# Side-chain substitutions in a minibinder against a bacterial glyoxalase

The target, a bacterial glyoxalase: MNFEKLVPNIFYVDITDGLIMFVDCLGFTIGHDEIKSDQPFCVLEKDGLRINLFENEALAKEHSPEFRLVTKNIKEVYRKVSKSYPEFLHPNLKEITLRSWGAKEFALKDKQLGIIIQHW

The starting 64-residue minibinder: GYTIELYRKRGNRHLYEVTDAEGNTATVYIFYNKDLTRAERFLIAAKSPELIRSFRRFVRRLLQ

Structure prediction before any mutation:
């Protein structure tokens, strides 16, 4: 059996907070927009990645996910975040740090989730 | 011209549907400052990169 892609569902109380993080800061694009529906959502795309972003207060309050975005361009991402979105730097991992298992990483955080930006 | 319809207003975050003269549409997300006197940023969702660039140019002129 094979799988083609992993597509996480991410829930925000206000979907526009997610658009700031993923579109404005991290450079995703809105591939499909259903903001006008009864259950507002957007499909976000970047570099073959896909994320479903939903506006749902109940689910957003129940779920606070953390995941990783692996990149070869960690220094470029760090410069953009530290310069233009310093409020997104996670206080517990604000700087690119070499981990004992060999990865370099730093972390982002908003009100809803954490994201580890990682380079191997 | 362009037709602009306010779709959602929630605090300092307003969503518009914008339609150009050819009938193409975009969702425009505008983020204002606390006093609602200045747009601090905006995002465009449209069917193609070409349409996104076209609508972005229009919105930039509108917000000047």
């Amino acid at each position: 059996m094979n799988f083609e892609k992993l597509v996480p569902n991410i829930f925000y109380v206000d979907i526009t907070d997610g658009l700031i993080m993923f579109v404005d800061c991290l450079g995703f694009t809105i591939g499909h927009d259903e903001i006008k529906s009864d259950q507002p959502f957007c499909v976000l795309e970047k570099d073959g990645l896909r994320i479903n972003l939903f506006e749902n207060e109940a689910l957003a309050k129940e779920h606070s996910p953390e995941f990783r975005l692996v990149t070869k361009n960690i220094k470029e991402v760090y410069r953009k975040v530290s310069k233009s979105y310093p409020e997104f730097l996670h206080p517990n991992l604000k700087e690119i740090t070499l981990r004992s298992w060999g990865a370099k990483e730093f972390a982002l955080k908003d009100k809803q989730l954490g994201i580890i930006i990682q380079h191997w | 011209g362009y037709t602009i319809e306010l779709y959602r207003k929630r605090g300092n975050r307003h969503l518009y549907e914008v339609t150009d003269a050819e009938g193409n549409t975009a969702t425009v997300y505008i983020f204002y400052n606390k006093d609602l006197t200045r747009a601090e940023r905006f995002l465009i969702a449209a069917k193609s990169p070409e349409l996104i660039r076209s609508f972005r140019r229009f919105v930039r002129r509108l917000l000047q």

The site on the target combined a helix bearing T16, L19, I20 and V23 with a neighboring strand and loop running from T29 to S37. Its hydrophobic surface lay among the acidic residues D14, D17, D24, D33 and E55, with a positive charge at K36. The binder faced it with four β-strands.

All structures and binding effects described here were computed, not measured in a laboratory. Each step made substitutions in the best binder so far, called the parent, and was compared with it.

## Step 1: Positions 31, 41 and 45

The substitutions were F to M at position 31, R to M at position 41 and A to K at position 45. The predicted outcome was a large loss of affinity. In the parent, F31 lay against target T16 and I20, R41 formed a salt bridge with target D24, and A45 rested on target I30 and D33. The variant could not be placed reliably. Losing the ring, losing the charge or crowding a small site could each have contributed.

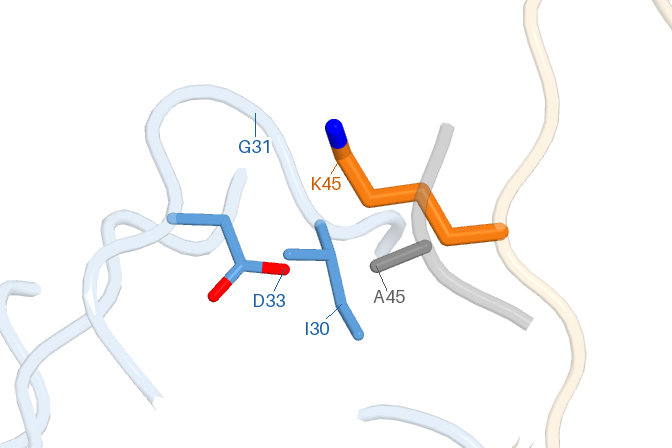
A to K at binder position 45, with the old side chain gray, the new one orange, and target I30, G31 and D33 blue. Here and below, any dashes link polar atoms that lie close in one sampled model; the text follows the consensus of the predictions, so the two can differ.

## Step 2: Positions 7, 21 and 45

For the binder in complex with the target, Y to I at position 7, A to E at position 21 and A to V at position 45 were together predicted to reduce affinity. Binder Y7 had packed against target K36 and hydrogen-bonded to its backbone, while binder A21 had no steady partner. No dependable pose emerged. Branched valine may have fitted poorly beside target I30 and D33, but its effect was not isolated.

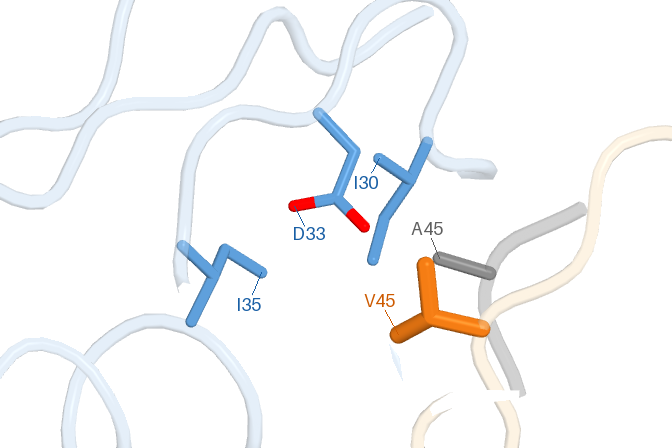
A to V at binder position 45, with target I30, D33 and I35.

## Step 3: Positions 5, 7 and 27

This step combined E to Q at position 5, Y to I at position 7 and T to Y at position 27. Binding-wise, the variant was predicted to be greatly improved. Position 5 made no steady contact in either form, and binder I7 still lay against target K36, though without the backbone hydrogen bond. On the third strand, T27 had reached only target D33. Y27 kept a hydrogen bond to that residue and spread across target I30, D33, I35 and K36.

The pose also shifted. Binder R8 traded salt bridges with target D14 and E55 for hydrogen bonds to the backbone of target I35 and S37. Binder R10 gained a salt bridge with target D14, and binder R13 lost its hydrogen bond to target T16. Tyrosine's broad ring and polar tip plausibly suited this mixed surface, although the three effects were not separated here. All three substitutions were carried forward in the new parent.

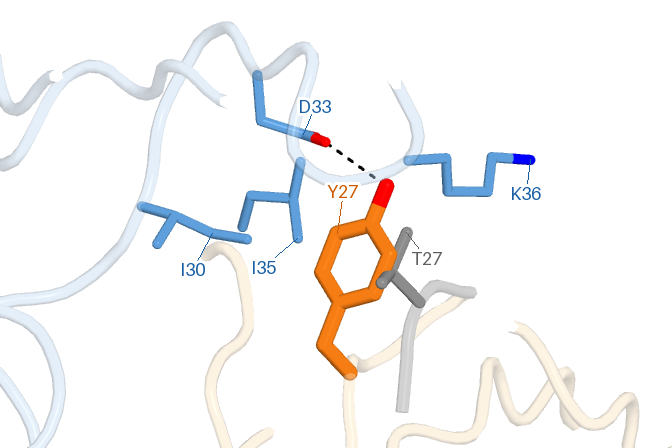
T to Y at binder position 27, with target I30, D33, I35 and K36.

## Step 4: Position 47

The computed annotation for K to F at position 47 was strongly affinity-reducing. This loop lysine had only grazed target T29, I30 and G31, and the variant had no trustworthy pose. Such light contacts did not explain so large an effect.

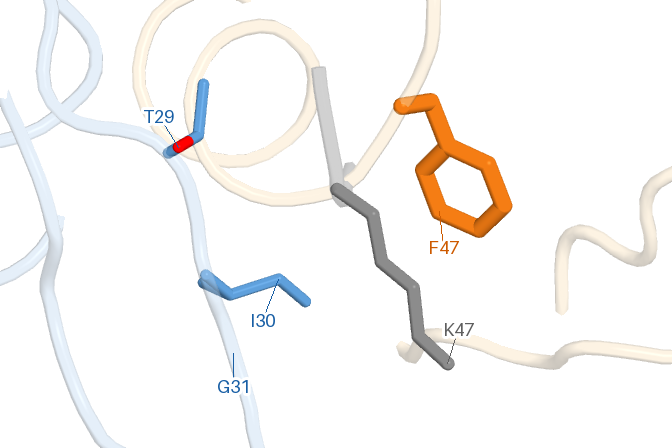
K to F at binder position 47, overlaid on the parent's pose, with target T29, I30 and G31.

## Step 5: Position 8

For R to E at position 8, the predicted outcome was a large loss of affinity. From the first strand, binder R8 had hydrogen-bonded to the backbone of target I35, K36 and S37. The variant's placement was uncertain. A glutamate side chain cannot donate hydrogen bonds as arginine does, and its charge was probably unwelcome at this acidic site.

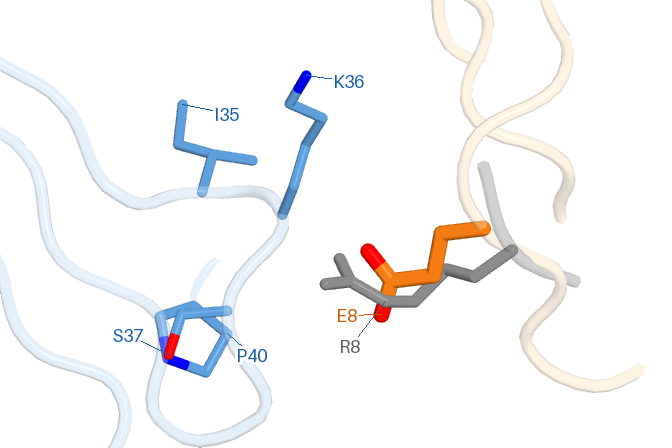
R to E at binder position 8, overlaid on the parent's pose, with target I35, K36, S37 and P40.

## Step 6: Positions 15, 29 and 47

In the complex, L to V at position 15, Y to R at position 29 and K to R at position 47 were predicted to reduce affinity sharply. Binder Y29 had covered target T16 and L19, whereas binder L15 and K47 made only glancing contacts. No reliable pose was found. Replacing a ring with a charge over the target's leucine was a plausible cause, though not tested alone.

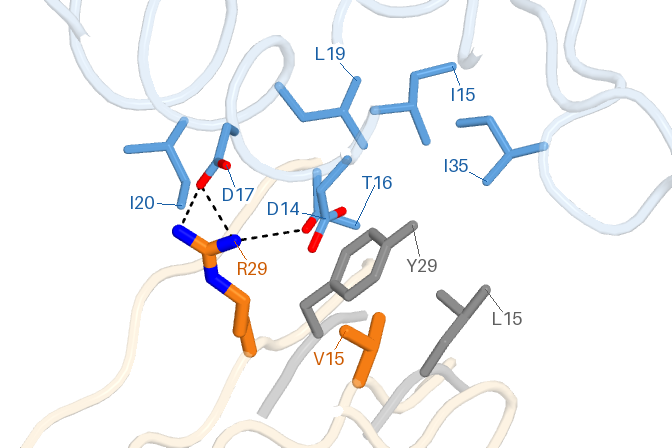
Y to R at binder position 29 and L to V at position 15, with target D14, I15, T16, D17, L19, I20 and I35.

## Step 7: Position 48

With S to I at position 48, predicted binding was impaired. The loop serine had brushed target T29, and isoleucine found no lasting partner. Binder K47 gained contacts with target I30 and D33, but the backbone hydrogen bond between binder A46 and target I30 disappeared. So did binder R10's salt bridge with target D14 and binder E17's packing against target K36. The branched side chain may have reshaped the loop.

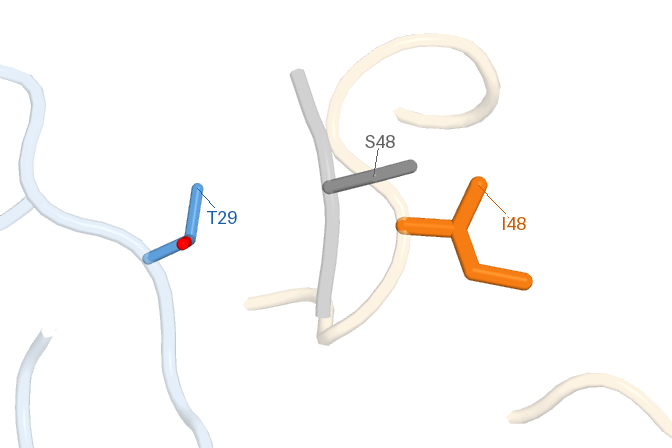
S to I at binder position 48, with target T29.

## Step 8: Positions 27, 31 and 43

Together, Y to T at position 27, F to Y at position 31 and L to I at position 43 received a computed annotation of strongly affinity-reducing. The variant could not be positioned with confidence. It gave up the broad ring of binder Y27 and altered two residues lying on the target helix, including binder L43, which had met target L19, I20 and D24. Packing may have suffered in either region.

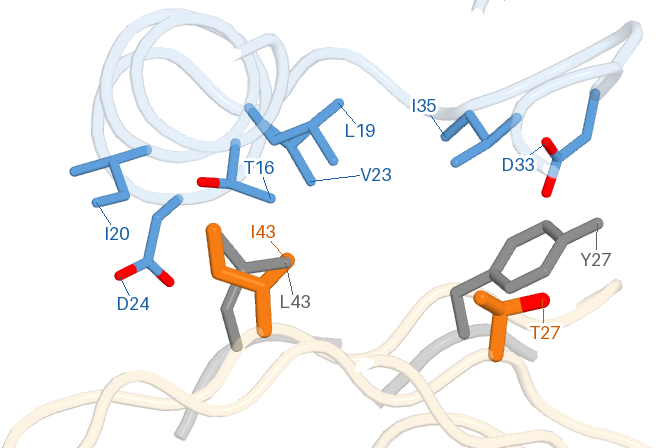
L to I at binder position 43 and Y to T at position 27, with target T16, L19, I20, V23, D24, D33 and I35.

## Step 9: Positions 17, 42 and 43

The substitutions were E to W at position 17, F to W at position 42 and L to R at position 43. The predicted outcome was a large loss of affinity. Binder W17 still touched target K36 but lacked glutamate's salt bridge, and binder W42 made no steady contact. Binder R43 paired with target D24 and reached target Y85, but left target L19. Other contacts formed, including a salt bridge from binder R56 to target D24, while binder R13 and F31 stopped packing against target T16. The new contacts apparently did not repay those lost.

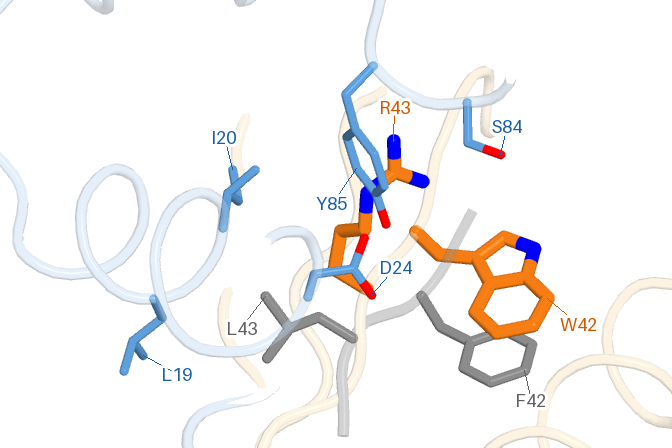
L to R at binder position 43 and F to W at position 42, with target L19, I20, D24, S84 and Y85.

## Step 10: Position 17

For the binder in the complex, E to R at position 17 was predicted to reduce affinity greatly. On the second strand, E17 had packed against target K36 and formed a salt bridge with it. Arginine kept neither contact, probably because like charges repel. Binder R8 also exchanged its bonds to the backbone of target I35 and S37 for a salt bridge with target E55, and binder R10 lost target D14.

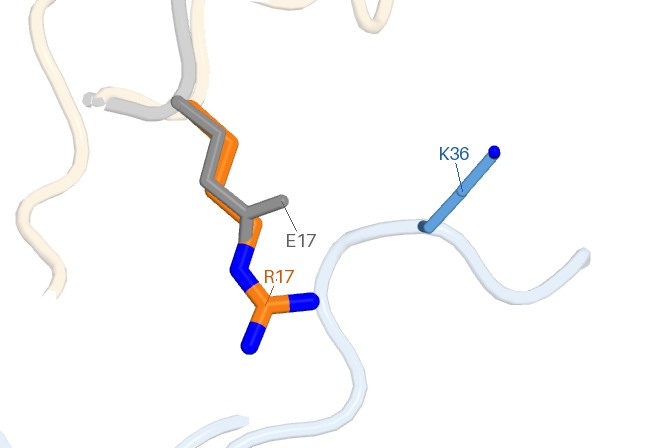
E to R at binder position 17, with target K36.

## Step 11: Positions 27, 45 and 48

This step combined Y to S at position 27, A to L at position 45 and S to N at position 48. Binding-wise, the variant was predicted to be severely impaired. Neither S27 nor N48 held a steady contact with the target. Binder L45 added target L19 to its contact with target I30, and binder R13 and L15 also gained contacts. However, binder A46 lost its backbone bond to target I30, and binder P49 left target T29. The missing ring and disturbed loop may both have mattered.

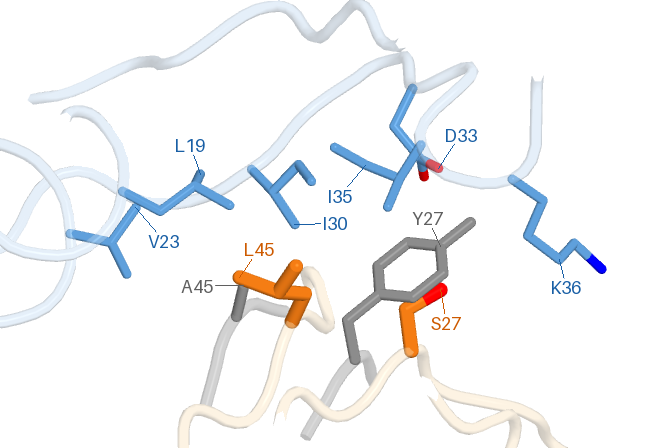
Y to S at binder position 27 and A to L at position 45, with target L19, V23, I30, D33, I35 and K36.

## Step 12: Position 41

The computed annotation for R to I at position 41 was strongly affinity-reducing. This fourth-strand arginine had formed a salt bridge with target D24, and the variant yielded no dependable pose. Isoleucine presumably lacked the reach and polarity that this edge of the site favored.

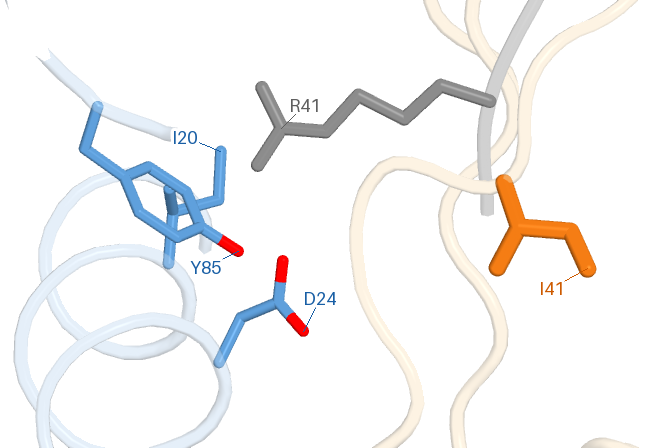
R to I at binder position 41, with target I20, D24 and Y85.

## Step 13: Positions 8, 13 and 43

For R to L at position 8, R to M at position 13 and L to V at position 43, the predicted outcome was a large loss of affinity. Binder R8 had held the target loop's backbone, and binder R13 had paired with target D14 and D17. Their nonpolar replacements could do neither, and valine offered less reach toward the target helix. Without a reliable pose or separate substitutions, their shares remained unknown.

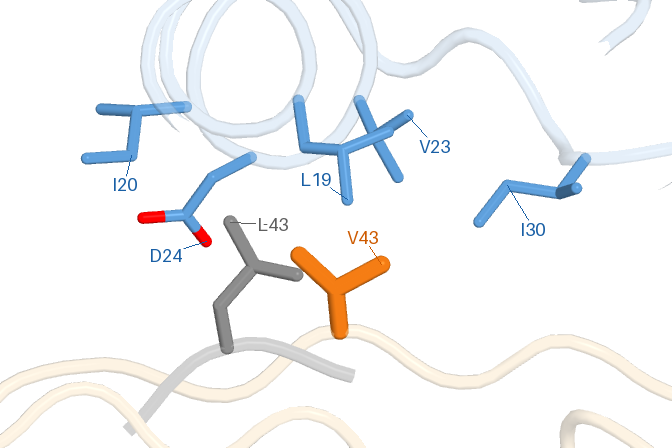
L to V at binder position 43, with target L19, I20, V23, D24 and I30.

## Step 14: Position 27

In the complex, Y to N at position 27 was predicted to be a strongly affinity-reducing change. Asparagine preserved the hydrogen bond to target D33 but none of the packing across target I30, D33, I35 and K36. Binder R10 also lost its salt bridge with target D14. This single substitution suggested that much of tyrosine's value lay in its ring, since the hydrogen bond alone did not suffice.

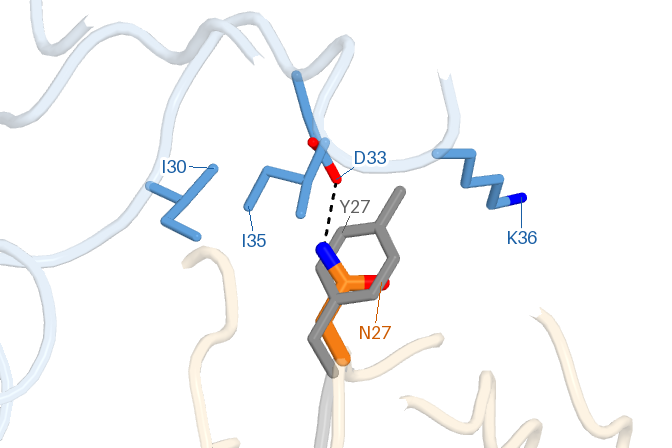
Y to N at binder position 27, with target I30, D33, I35 and K36.

## Step 15: Positions 17, 27 and 46

With E to D at position 17, Y to T at position 27 and A to M at position 46, predicted binding was greatly impaired. The variant's pose was unresolved. The ring at position 27 was again missing, and the shorter aspartate may have struggled to reach target K36. Binder A46 had bonded to target I30 through its backbone, so methionine's effect was harder to infer.

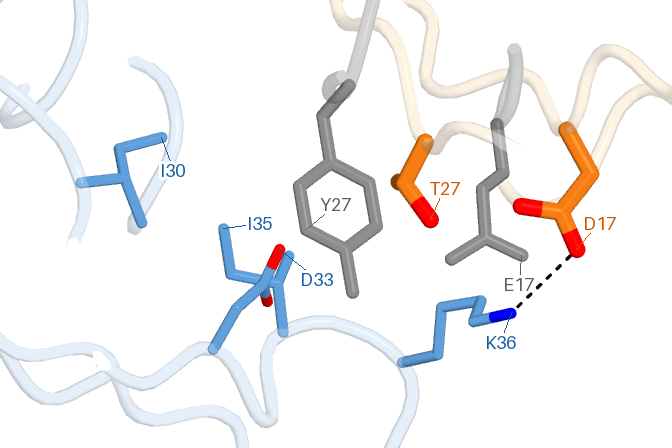
Y to T at binder position 27 and E to D at position 17, with target I30, D33, I35 and K36.

## Step 16: Positions 8, 13 and 46

The computed annotation for R to E at position 8, R to E at position 13 and A to Y at position 46 was strongly affinity-reducing. No convincing pose emerged. The charge reversals removed two hydrogen-bonding arginines and probably introduced repulsion, particularly where binder R13 had met target D14 and D17. Any effect of the bulkier loop residue could not be separated from theirs.

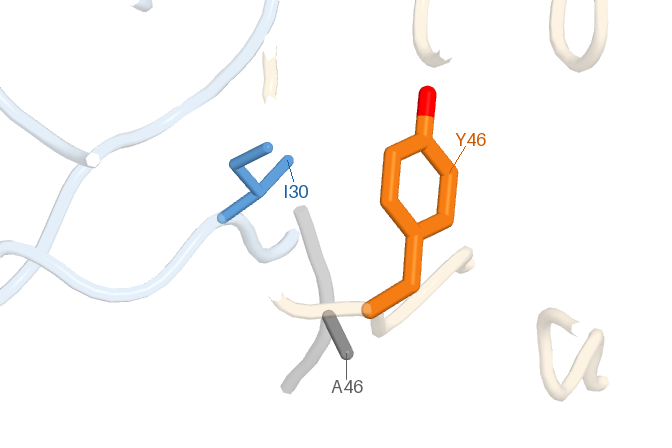
A to Y at binder position 46, with target I30.

## Step 17: Position 27

For Y to D at position 27, the predicted outcome was a loss of affinity. The ring's packing vanished, a negative charge sat close to target D33, and binder R8 lost its bond to the backbone of target S37. This again pointed to the value of the ring. The penalty was milder than with neutral asparagine, a difference the contacts did not explain.

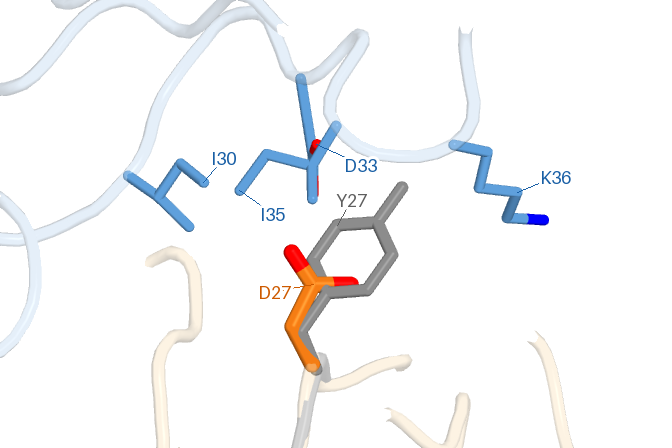
Y to D at binder position 27, with target I30, D33, I35 and K36.

## Step 18: Position 10

For the binder in the complex, R to H at position 10 was predicted to reduce affinity. Arginine had formed salt bridges with target D14 and E55, whereas histidine held no steady contact, probably because it is shorter and mostly uncharged. New packing between binder R41 and target I20 did not appear to compensate.

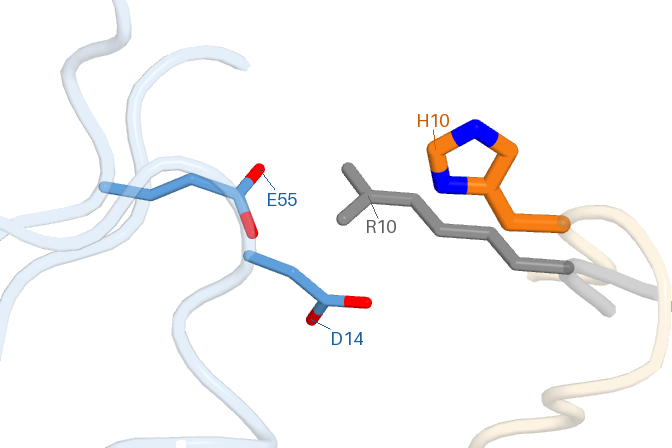
R to H at binder position 10, with target D14 and E55.

## Step 19: Position 44

Binding-wise, the variant with I to V at position 44 was predicted to be improved. Both side chains only skimmed target V23, and the differences arose elsewhere. Binder R41 gained packing against target Y85 and a hydrogen bond to the backbone of target S84, while binder R56 formed a salt bridge with target D24. The smaller residue may have let the fourth strand and the binder's helix settle differently. The substitution was kept.

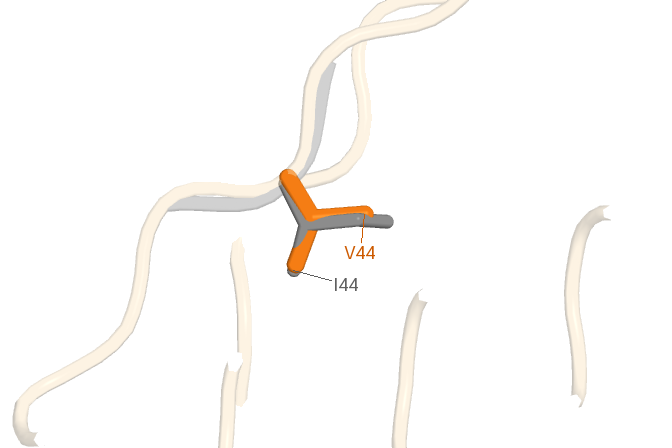
I to V at binder position 44, with no target residue near enough to be drawn.

## The resulting design

The best design carried the three substitutions of step 3 and the one of step 19. It had a confidently modelled interface and ranked far above the start in predicted binding.

Its sequence: GYTIQLIRKRGNRHLYEVTDAEGNTAYVYIFYNKDLTRAERFLVAAKSPELIRSFRRFVRRLLQ

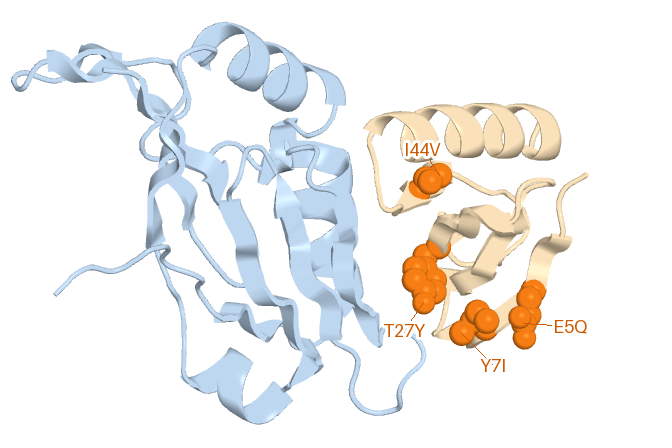
The whole final complex, with the target pale blue, the binder pale orange, and side chains that differ from the start as orange spheres.

## What this target wants from a binder

The predictions favored tyrosine at binder position 27, covering target I30, I35 and K36 while hydrogen-bonding to target D33. Every smaller residue tried there fared worse. Against the target helix, they favored keeping the aromatic and hydrophobic binder residues Y29, F31 and L43, with a small A45 beside target I30, although these positions were changed only in combinations.

Around that core, the predictions favored long, charged side chains on the binder. R8 held the backbone of target I35 to S37, R10 paired with target D14 and E55, E17 paired with target K36, and R41 ultimately reached target S84 and Y85. Single substitutions supported each of these choices. Binder R13 paired with target D14 and D17, but was never changed alone. Valine was preferred to isoleucine at position 44, apparently through indirect effects that included the pairing of binder R56 with target D24.

The predictions argued against reversing or removing the tested interface charges and against shrinking position 27. They also disfavored bulky hydrophobic residues at binder positions 47 and 48, in the loop where A46 made its backbone hydrogen bond with target I30.